# A nanobody against a CASTOR ACT domain-containing protein

The surface covered by this nanobody centered on a strand and loop near the target's N-terminus, with neighboring strands and loops around them and a helix at one edge. The target was a CASTOR ACT domain-containing protein from Methanomassiliicoccales.

Target sequence: MILHRSAPLYLHRLRPGDVLPEDRLAVIDEGDEVTVISGRAGGSGPYARITLGPFRLDLVGIMARASSALAREGIPIFVISSYRYDHILVPLERAEEAVRCLASIGLDED

Starting nanobody: EVKLVESGGGLVQPGGSLRLSCAASGFTGKIFYMGWYRQTPGKQRDLVADIFGDGNTNYGDSVKGRFTISRDNTKNTVYLQMNSLKPEDTAVYYCAAESSDSEPRLYWGQGTQVTVSS

The two are predicted to dock like this:
């Protein structure tokens, strides 16, 4: 299991039809609102991105453990899962605290 | 092998200027992110400024208007022009970079010390 810090991101709240940034990580289209997560400044952020993985498909419970540990420390999160990785976004100023918290439950960097 | 080499740190008087450089090598893909962070003892690394492959830049609130980030894509080098330096800018400055076709992670340089003192 590998934990890495990745380039920071911002969370944008857009309207349907607004132009999407090219350097986006994720887009969530609600129909009446679009959430975009990208490196472009603005909206909410910056967030540190803590990347877990790569995962094998048969792993169970890793995000439950991670999110529970961060919640016990009062660290707010946003989570985005891809095919191989989970990306946990935390406030940038809480980044090293979050990494230490995850290390305490066995999710170490490297 | 991925390598980030910082240079340009040093001792400077308040109000002075320094220019930091970071040369990146060994990346196999496009470097879509380069940034400068700084750290004082006992604290986490704070974002100073960063620049994305599309030219988008971000600055920490305490350095806006005084620091300028730029990059030279032909040399894979990022620069931080630091003007109007204050004692509060004293820190180790770290270069960070991320490539588009590798494991999603930042790579870090070794850091360069900046000391702002009379």
């Amino acid at each position: 299991m590998i934990l890495h810090r990745s380039a920071p991101l911002y969370l944008h709240r857009l309207r349907p039809g607004d132009v999407l940034p090219e350097d986006r990580l994720a887009v969530i289209d609600e129909g009446d609102e679009v959430t975009v997560i990208s490196g472009r400044a603005g909206g909410s952020g910056p967030y540190a991105r803590i990347t877990l993985g790569p995962f094998r498909l048969d792993l169970v419970g890793i995000m439950a453990r991670a999110s529970s540990a961060l919640a016990r420390e009062g660290i707010p999160i946003f989570v985005i899962s891809s095919y191989r990785y989970d990306h946990i976004l935390v406030p940038l100023e809480r980044a090293e605290e979050a990494v230490r918290c995850l290390a305490s439950i066995g999710l170490d960097e490297d | 092998e991925v390598k980030l080499v910082e240079s340009g740190g040093g001792l400077v008087q308040p109000g002075g200027s320094l220019r930091l450089s970071c040369a990146a090598s060994g990346f196999t893909g496009k470097i879509f992110y380069m940034g400068w962070y700084r750290q004082t003892p006992g604290k986490q690394r704070d974002l100073v400024a960063d620049i994305f492959g599309d030219g988008n830049t971000n600055y920490g609130d305490s350095v806006k208007g005084r620091f300028t980030i730029s990059r030279d894509n032909t040399k894979n080098t990022v620069y931080l022009q630091m003007n109007s330096l204050k004692p509060e800018d004293t820190a180790v400055y770290y270069c960070a970079a991320e490539s588009s076709d590798s494991e999603p992670r930042l790579y870090w340089g070794q850091g360069t010390q900046v000391t702002v003192s009379s």

All structures and outcomes here were computed predictions, not laboratory measurements. Residues are numbered sequentially along each chain, without an antibody numbering scheme.

In the starting model, the binder's CDR3 ran along target His4 to Ala7, CDR1 rested on target Ala7 and Pro8, and CDR2 met the target loop from Gly39 to Ala41. The framework reached target Leu92 and Glu96. Each variant was made from the best design so far and compared with it.

## CDR3 and the target's N-terminal strand

Arg105Met in the binder gave a variant predicted to be on par with the starting design, and it was not kept. Both side chains lay against target His4, which suggests that this contact did not need a positive charge.

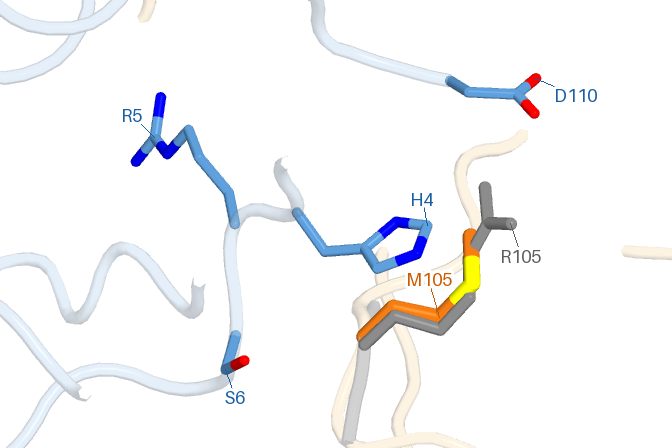
Arg105Met near target His4, Arg5 and Ser6, with the old side chain in gray, the new one in orange and target residues in blue. Each close-up shows one of several predicted models, with close polar atoms joined by dashes; the text goes by what most predictions agree on, which may be fewer bonds.

Glu98Asp seemed to hurt predicted binding. The glutamate had touched target Ser6, hydrogen-bonded to the backbone of Ala7 and formed a salt bridge with Arg49. The variant could not be placed reliably, but aspartate is one methylene shorter and may have fallen short of those partners.

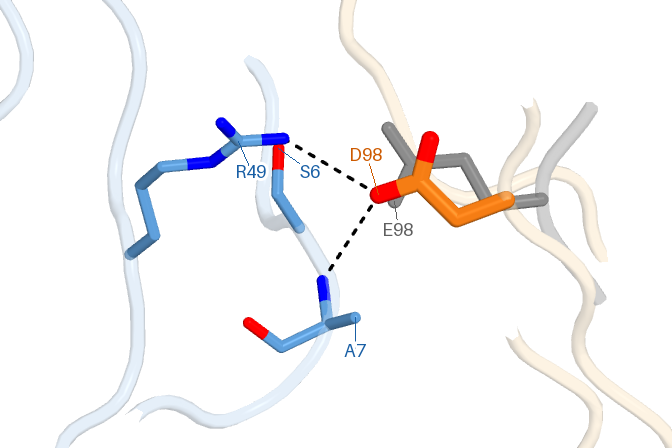
Glu98Asp with target Ser6, Ala7 and Arg49.

The Pro104Leu variant was predicted to bind more weakly than the starting design. The proline had rested against target Tyr85 while its backbone hydrogen-bonded to target Ser6. No dependable pose emerged with leucine, perhaps because the proline ring had held CDR3 in a shape suited to both contacts.

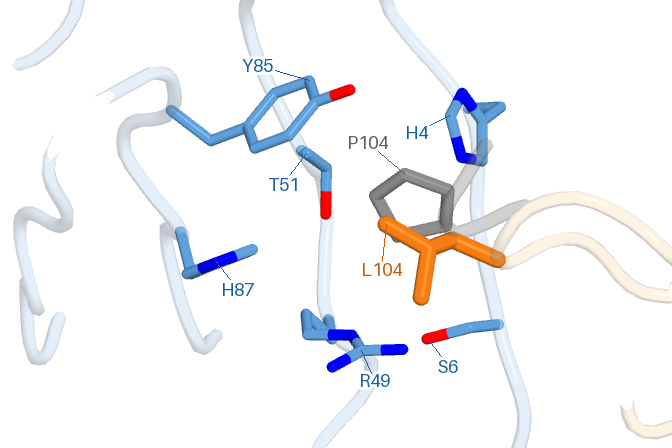
Pro104Leu among target Ser6, Thr51, Tyr85 and His87.

## The target loops around Ala7 and Ala41

Tyr33Glu, in CDR1, was computed to be detrimental. The tyrosine had covered target Ala7 and Pro8, a small nonpolar patch. The new geometry was uncertain, but such a patch offers a carboxylate little in return for the water it must shed.

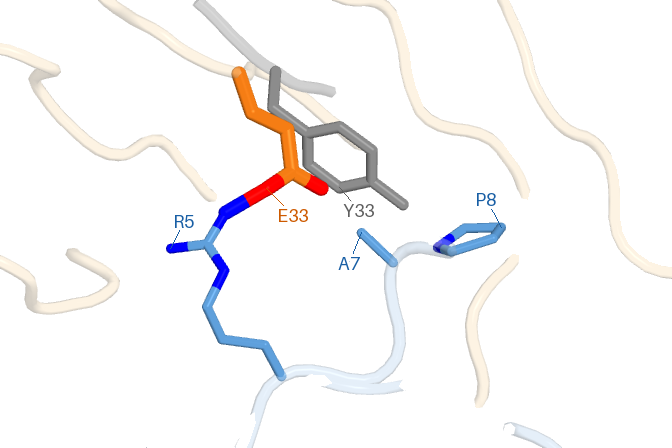
Tyr33Glu beside target Arg5, Ala7 and Pro8.

With Asn56Asp in CDR2 and Leu106Ile in CDR3, predicted binding deteriorated. Binder Asn56 had hydrogen-bonded to the backbone of target Gly39. Binder Leu106 had lain along target Arg5, Ser6 and Ala7, with a main-chain hydrogen bond to the Arg5 backbone. Aspartate lacks the amide donor and isoleucine branches close to the main chain, so either could have interfered, and there was no reliable pose to consult.

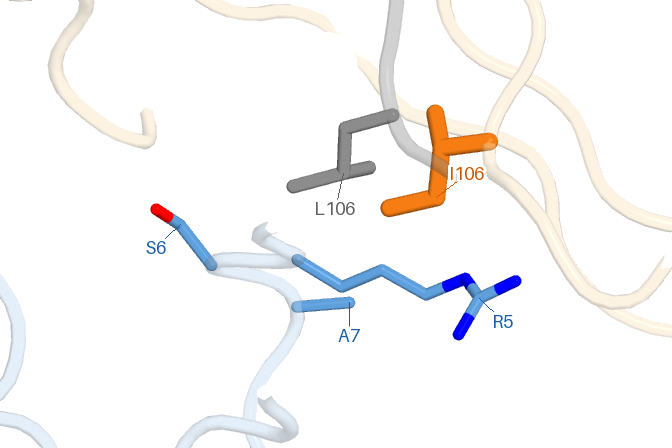
Leu106Ile alongside target Arg5, Ser6 and Ala7.

Tyr33Phe together with Arg105Gln was expected to make a far poorer binder. The pair removed the hydroxyl from the ring over target Ala7 and Pro8 and the charge beside target His4. The complex could not be modelled with confidence, and this variant alone could not separate the two effects.

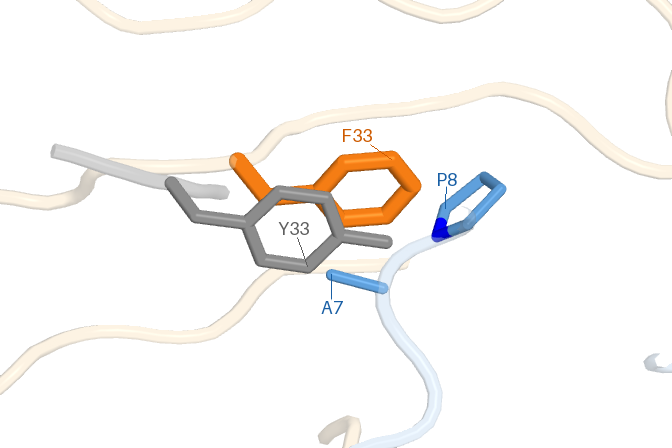
Tyr33Phe with target Ala7 and Pro8.

Leu106Ser seemed to hurt modelled binding badly. Serine could in principle keep the main-chain bond to target Arg5, yet no convincing pose was found. I would infer that the leucine's nonpolar bulk against target Arg5 to Ala7 mattered as well.

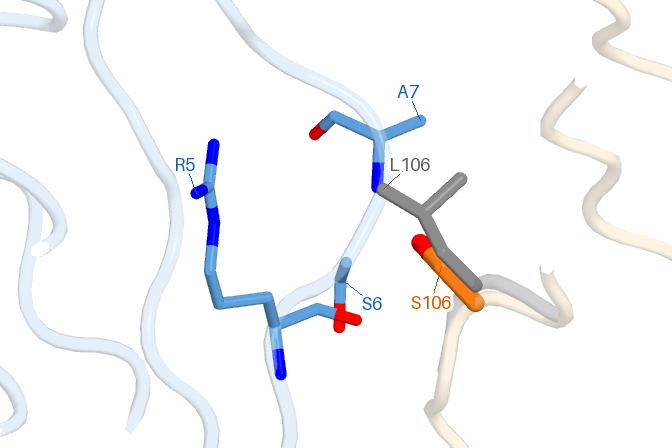
Leu106Ser laid onto the earlier design's pose, with target Arg5, Ser6 and Ala7.

The Asn58Gly variant was predicted to bind far more weakly. This CDR2 asparagine had leaned on target Tyr10 and Ala41 and hydrogen-bonded to the Ala41 backbone. Glycine removed the side chain and may also have loosened the local backbone, though the variant's placement was unresolved. The starting design remained the best design so far.

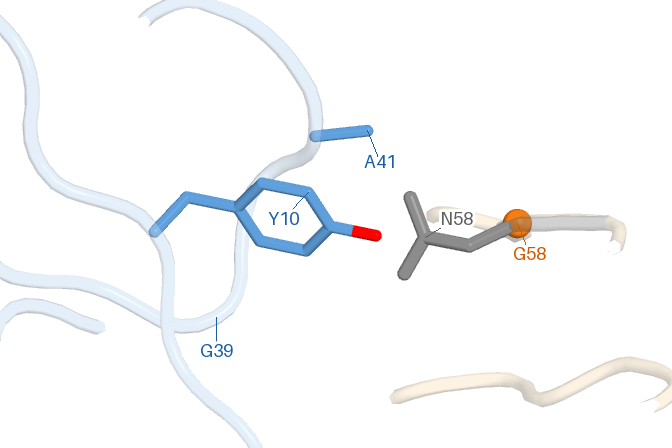
Asn58Gly laid onto the earlier design's pose, with target Tyr10, Gly39 and Ala41.

## The middle of CDR3 and the flanks of CDR2

Ser100Trp, in CDR3, was computed to be highly beneficial, and this variant became the best design so far. The serine had made no consistent contact, whereas tryptophan spread across target Asp23, Arg24 and Leu25. An indole is broad enough to cover both a leucine and the aliphatic parts of charged residues, which probably explains the gain.

Elsewhere, binder Phe32 came against target Ala7 and Asp23, and the backbone of binder Gly53 hydrogen-bonded to that aspartate. Framework Gln44 gave up its hydrogen bonds to the target backbone around Glu96.

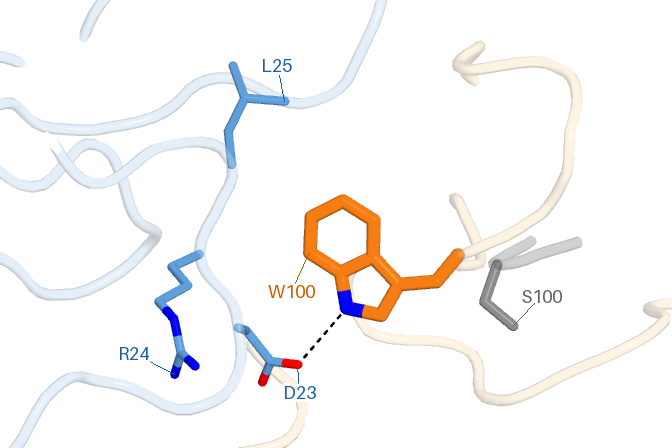
Ser100Trp with target Asp23, Arg24 and Leu25.

With Asp50Phe and Asn58Tyr in CDR2, predicted binding stayed about the same, and the pair was not kept. Binder Asp50 had only grazed target Pro8, while the phenylalanine met target Ala7. Position 58 traded its hydrogen bond and packing with target Tyr10 for contact with target Pro8 and Leu92. The pose shifted and binder Asn56 lost its bond to target Gly39, so gains and losses may have cancelled.

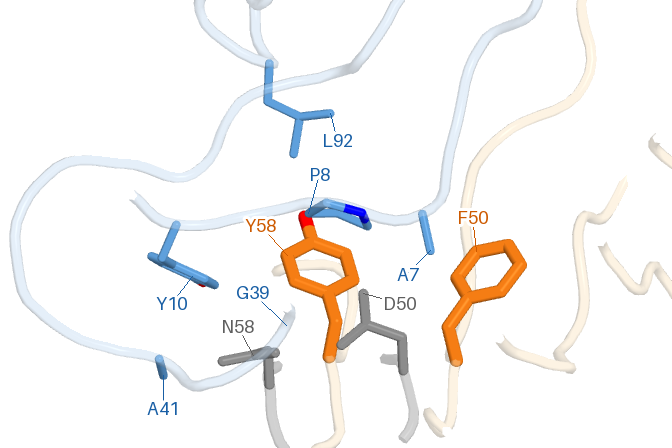
Asp50Phe and Asn58Tyr with target Ala7, Pro8, Tyr10 and Leu92.

Trp100Asn was expected to give a poorer binder than the best design so far. Like the original serine, asparagine found no lasting hold on target Asp23 to Leu25, and binder Phe32, Gly53 and Asp54 lost contacts with Asp23. Framework hydrogen bonds to target Glu96 returned but apparently did not compensate. The tryptophan stayed.

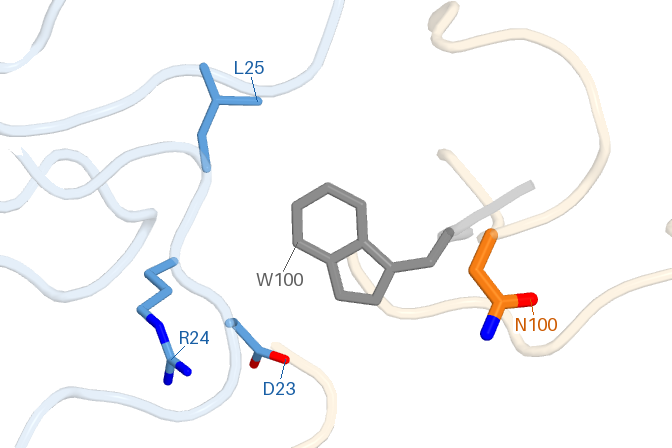
Trp100Asn with target Asp23, Arg24 and Leu25.

Ser102Asn seemed to help predicted binding and was carried forward with Trp100. Neither residue at this CDR3 position touched the target consistently, so direct contacts do not explain the result. Binder Phe32 gained target Leu9, and binder Phe52 gained target Pro8 and Tyr10. CDR2 lost its backbone hydrogen bonds to target Asp23, but binder Asp54 also ceased to sit near that like charge. An indirect effect through loop shape is possible.

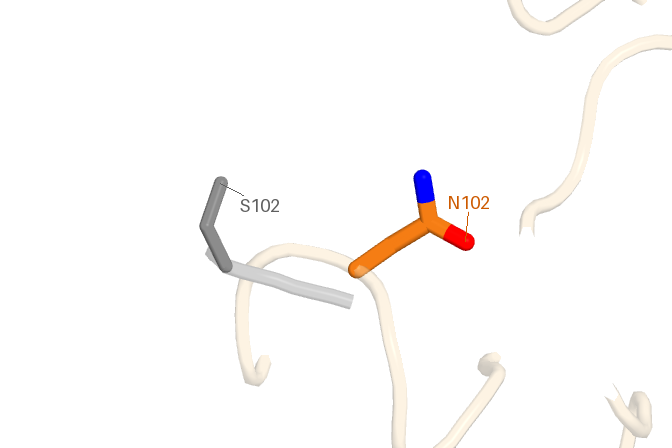
Ser102Asn, with no target residue close enough to be drawn.

The Asp50Glu variant was predicted to bind more weakly than the best design so far. Either acid only brushed target Pro8, but binder Asn58 lost its hydrogen bond to target Tyr10. The longer side chain may have disturbed its neighbors without adding a contact of its own.

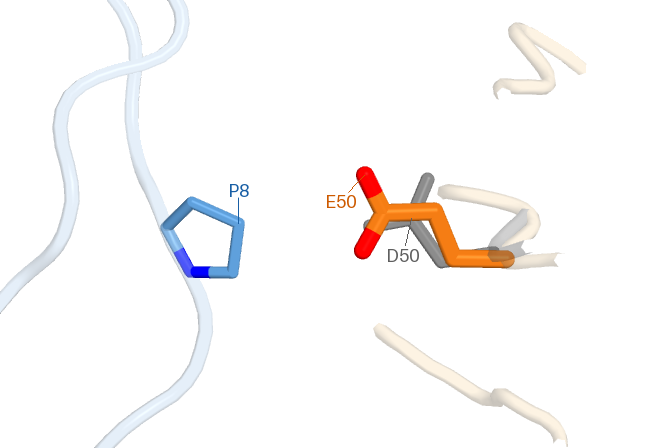
Asp50Glu near target Pro8.

## Side chains facing target Arg5 to Tyr10

Leu106Phe was computed to be strongly detrimental. The leucine's fit along target Arg5 to Ala7 gave way to a complex with no well-defined pose. Since both a small polar residue and a large aromatic one fared badly here, the site appeared to select for shape as well as hydrophobicity.

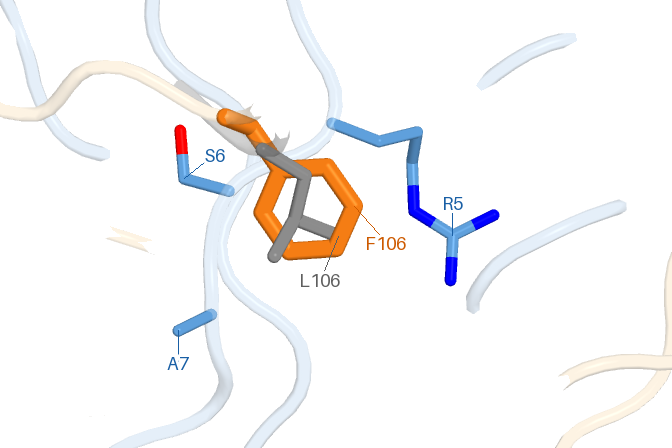
Leu106Phe laid onto the earlier design's pose, with target Arg5, Ser6 and Ala7.

With Tyr33Ile, modelled binding deteriorated sharply. Isoleucine kept target Ala7 but lost Pro8, while binder Phe32 withdrew from target Ala7 and binder Phe52 from target Pro8 and Tyr10. Binder Asp54 gained a salt bridge to target Arg40 but again approached target Asp23. Aromatic rings stack well against proline, and this one may also have supported the packing around it.

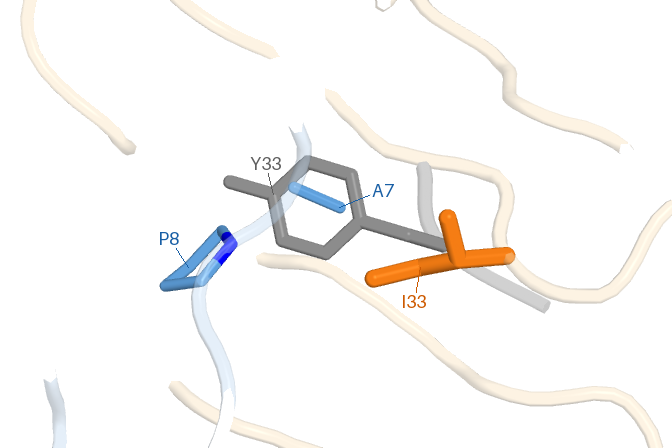
Tyr33Ile with target Ala7 and Pro8.

Phe52Met with Asp54Glu, both in CDR2, was expected to make a poorer binder. The phenylalanine had spanned target Pro8, Tyr10 and Gly39, of which methionine retained only Gly39. The aspartate had skimmed target Gly39 to Ala41, whereas glutamate formed a salt bridge with Arg40 close to target Glu22 and Asp23. Lost packing, charge repulsion or both may have outweighed that bridge.

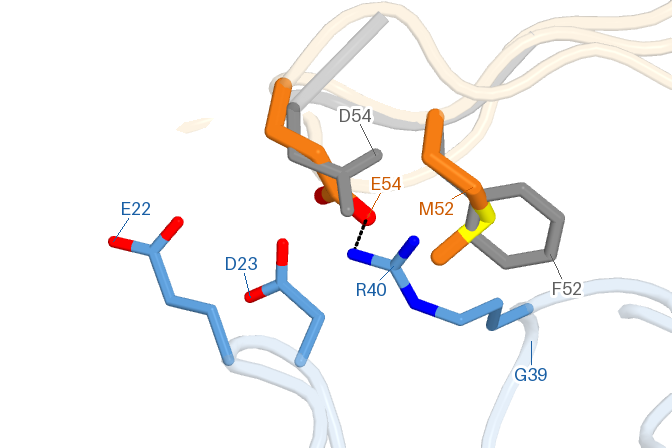
Phe52Met and Asp54Glu, with the old binder laid onto the new pose, near target Glu22, Asp23, Gly39 and Arg40.

Phe32Tyr in CDR1 with Asp54His in CDR2 seemed to hurt predicted binding severely. The phenylalanine had sat against target Ala7 and Leu9, nonpolar surroundings that might accept a hydroxyl poorly. Histidine added bulk where the aspartate had lightly met target Gly39 to Ala41. The pose was uncertain, and neither mutation could be singled out.

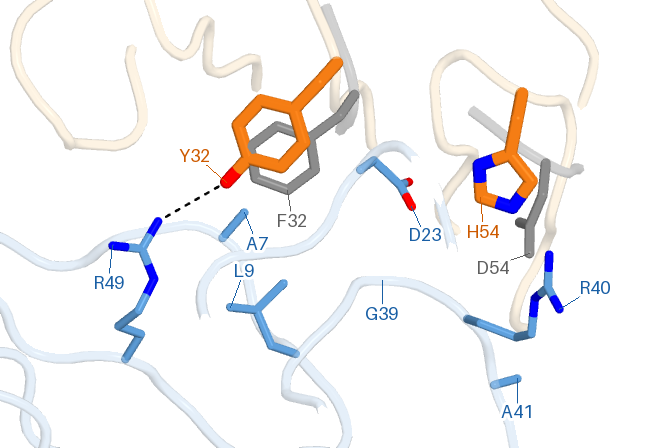
Phe32Tyr and Asp54His with target Ala7, Leu9, Asp23 and Arg40.

## The edges near target Ala41 and His4

The variant combining Asn56Ser and Asn58Tyr was predicted to bind more strongly, and both CDR2 mutations were kept. Both asparagines had hydrogen-bonded to target Tyr10, with Asn56 also touching target Ala41. Now the serine bonded to the Ala41 backbone and the tyrosine lay against target Pro46, although binder Phe32 lost target Leu9 and binder Phe52 lost target Pro8.

A short hydroxyl side chain against a loop backbone and a ring against proline are both plausible gains, but neither was tested alone. Tyr58 had found different partners, with no net benefit, when paired with Asp50Phe.

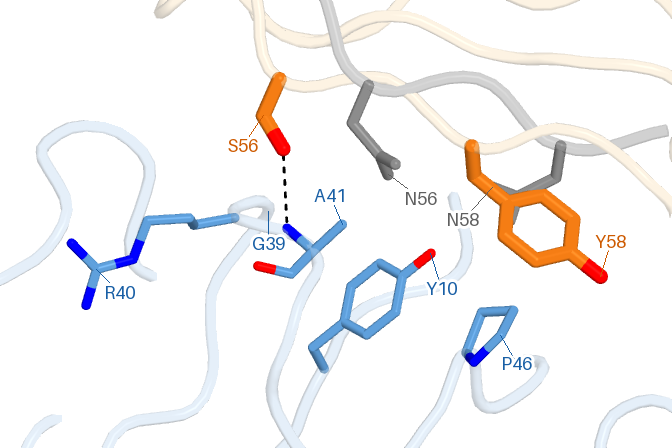
Asn56Ser and Asn58Tyr with target Tyr10, Ala41 and Pro46.

Arg105Gln was computed to be inconsequential, and the arginine stayed. Glutamine preserved the contact with target His4 and added a hydrogen bond to it. This tolerance points toward Tyr33Phe as the source of the large loss when the two were combined, although the surrounding design had since changed.

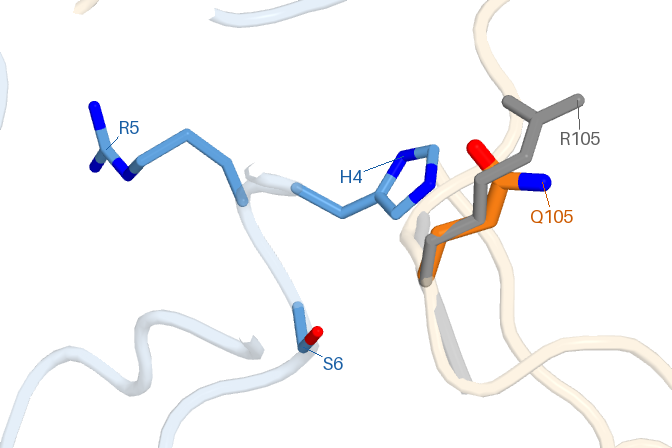
Arg105Gln beside target His4, Arg5 and Ser6.

## The interface as a whole

The best design overall carried Asn56Ser, Asn58Tyr, Ser100Trp and Ser102Asn. It was predicted to be a far better binder than the starting nanobody, and its interface was modelled with confidence.

Final nanobody: EVKLVESGGGLVQPGGSLRLSCAASGFTGKIFYMGWYRQTPGKQRDLVADIFGDGSTYYGDSVKGRFTISRDNTKNTVYLQMNSLKPEDTAVYYCAAESWDNEPRLYWGQGTQVTVSS

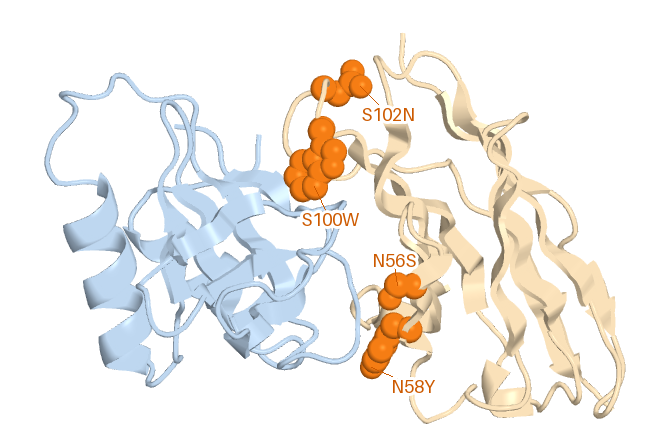
The whole final complex, with the target in pale blue, the binder in pale orange and the side chains that differ from the start as orange spheres.

The predictions favored a binder that fitted closely around target Arg5 to Pro8. In the binder, that meant leucine at 106, tyrosine at 33, proline at 104 and an acid at 98 long enough to reach target Arg49. The clearest gain came from a large aromatic side chain at binder position 100, covering target Asp23 to Leu25. Asparagine at 102 was favored for less obvious reasons, as was serine at 56 paired with tyrosine at 58. Binder Phe32 and Phe52 looked worth keeping, though each was changed only in a double mutant, while position 105 accepted arginine, methionine or glutamine.

The predictions argued against a much smaller or larger side chain at binder position 106, replacing the tyrosine at 33 or the proline at 104, shortening the acid at 98, lengthening the one at 50, and putting glycine at 58. More tentatively, they disfavored pursuing a salt bridge to target Arg40 when it came with lost aromatic packing and brought a binder carboxylate close to target Asp23.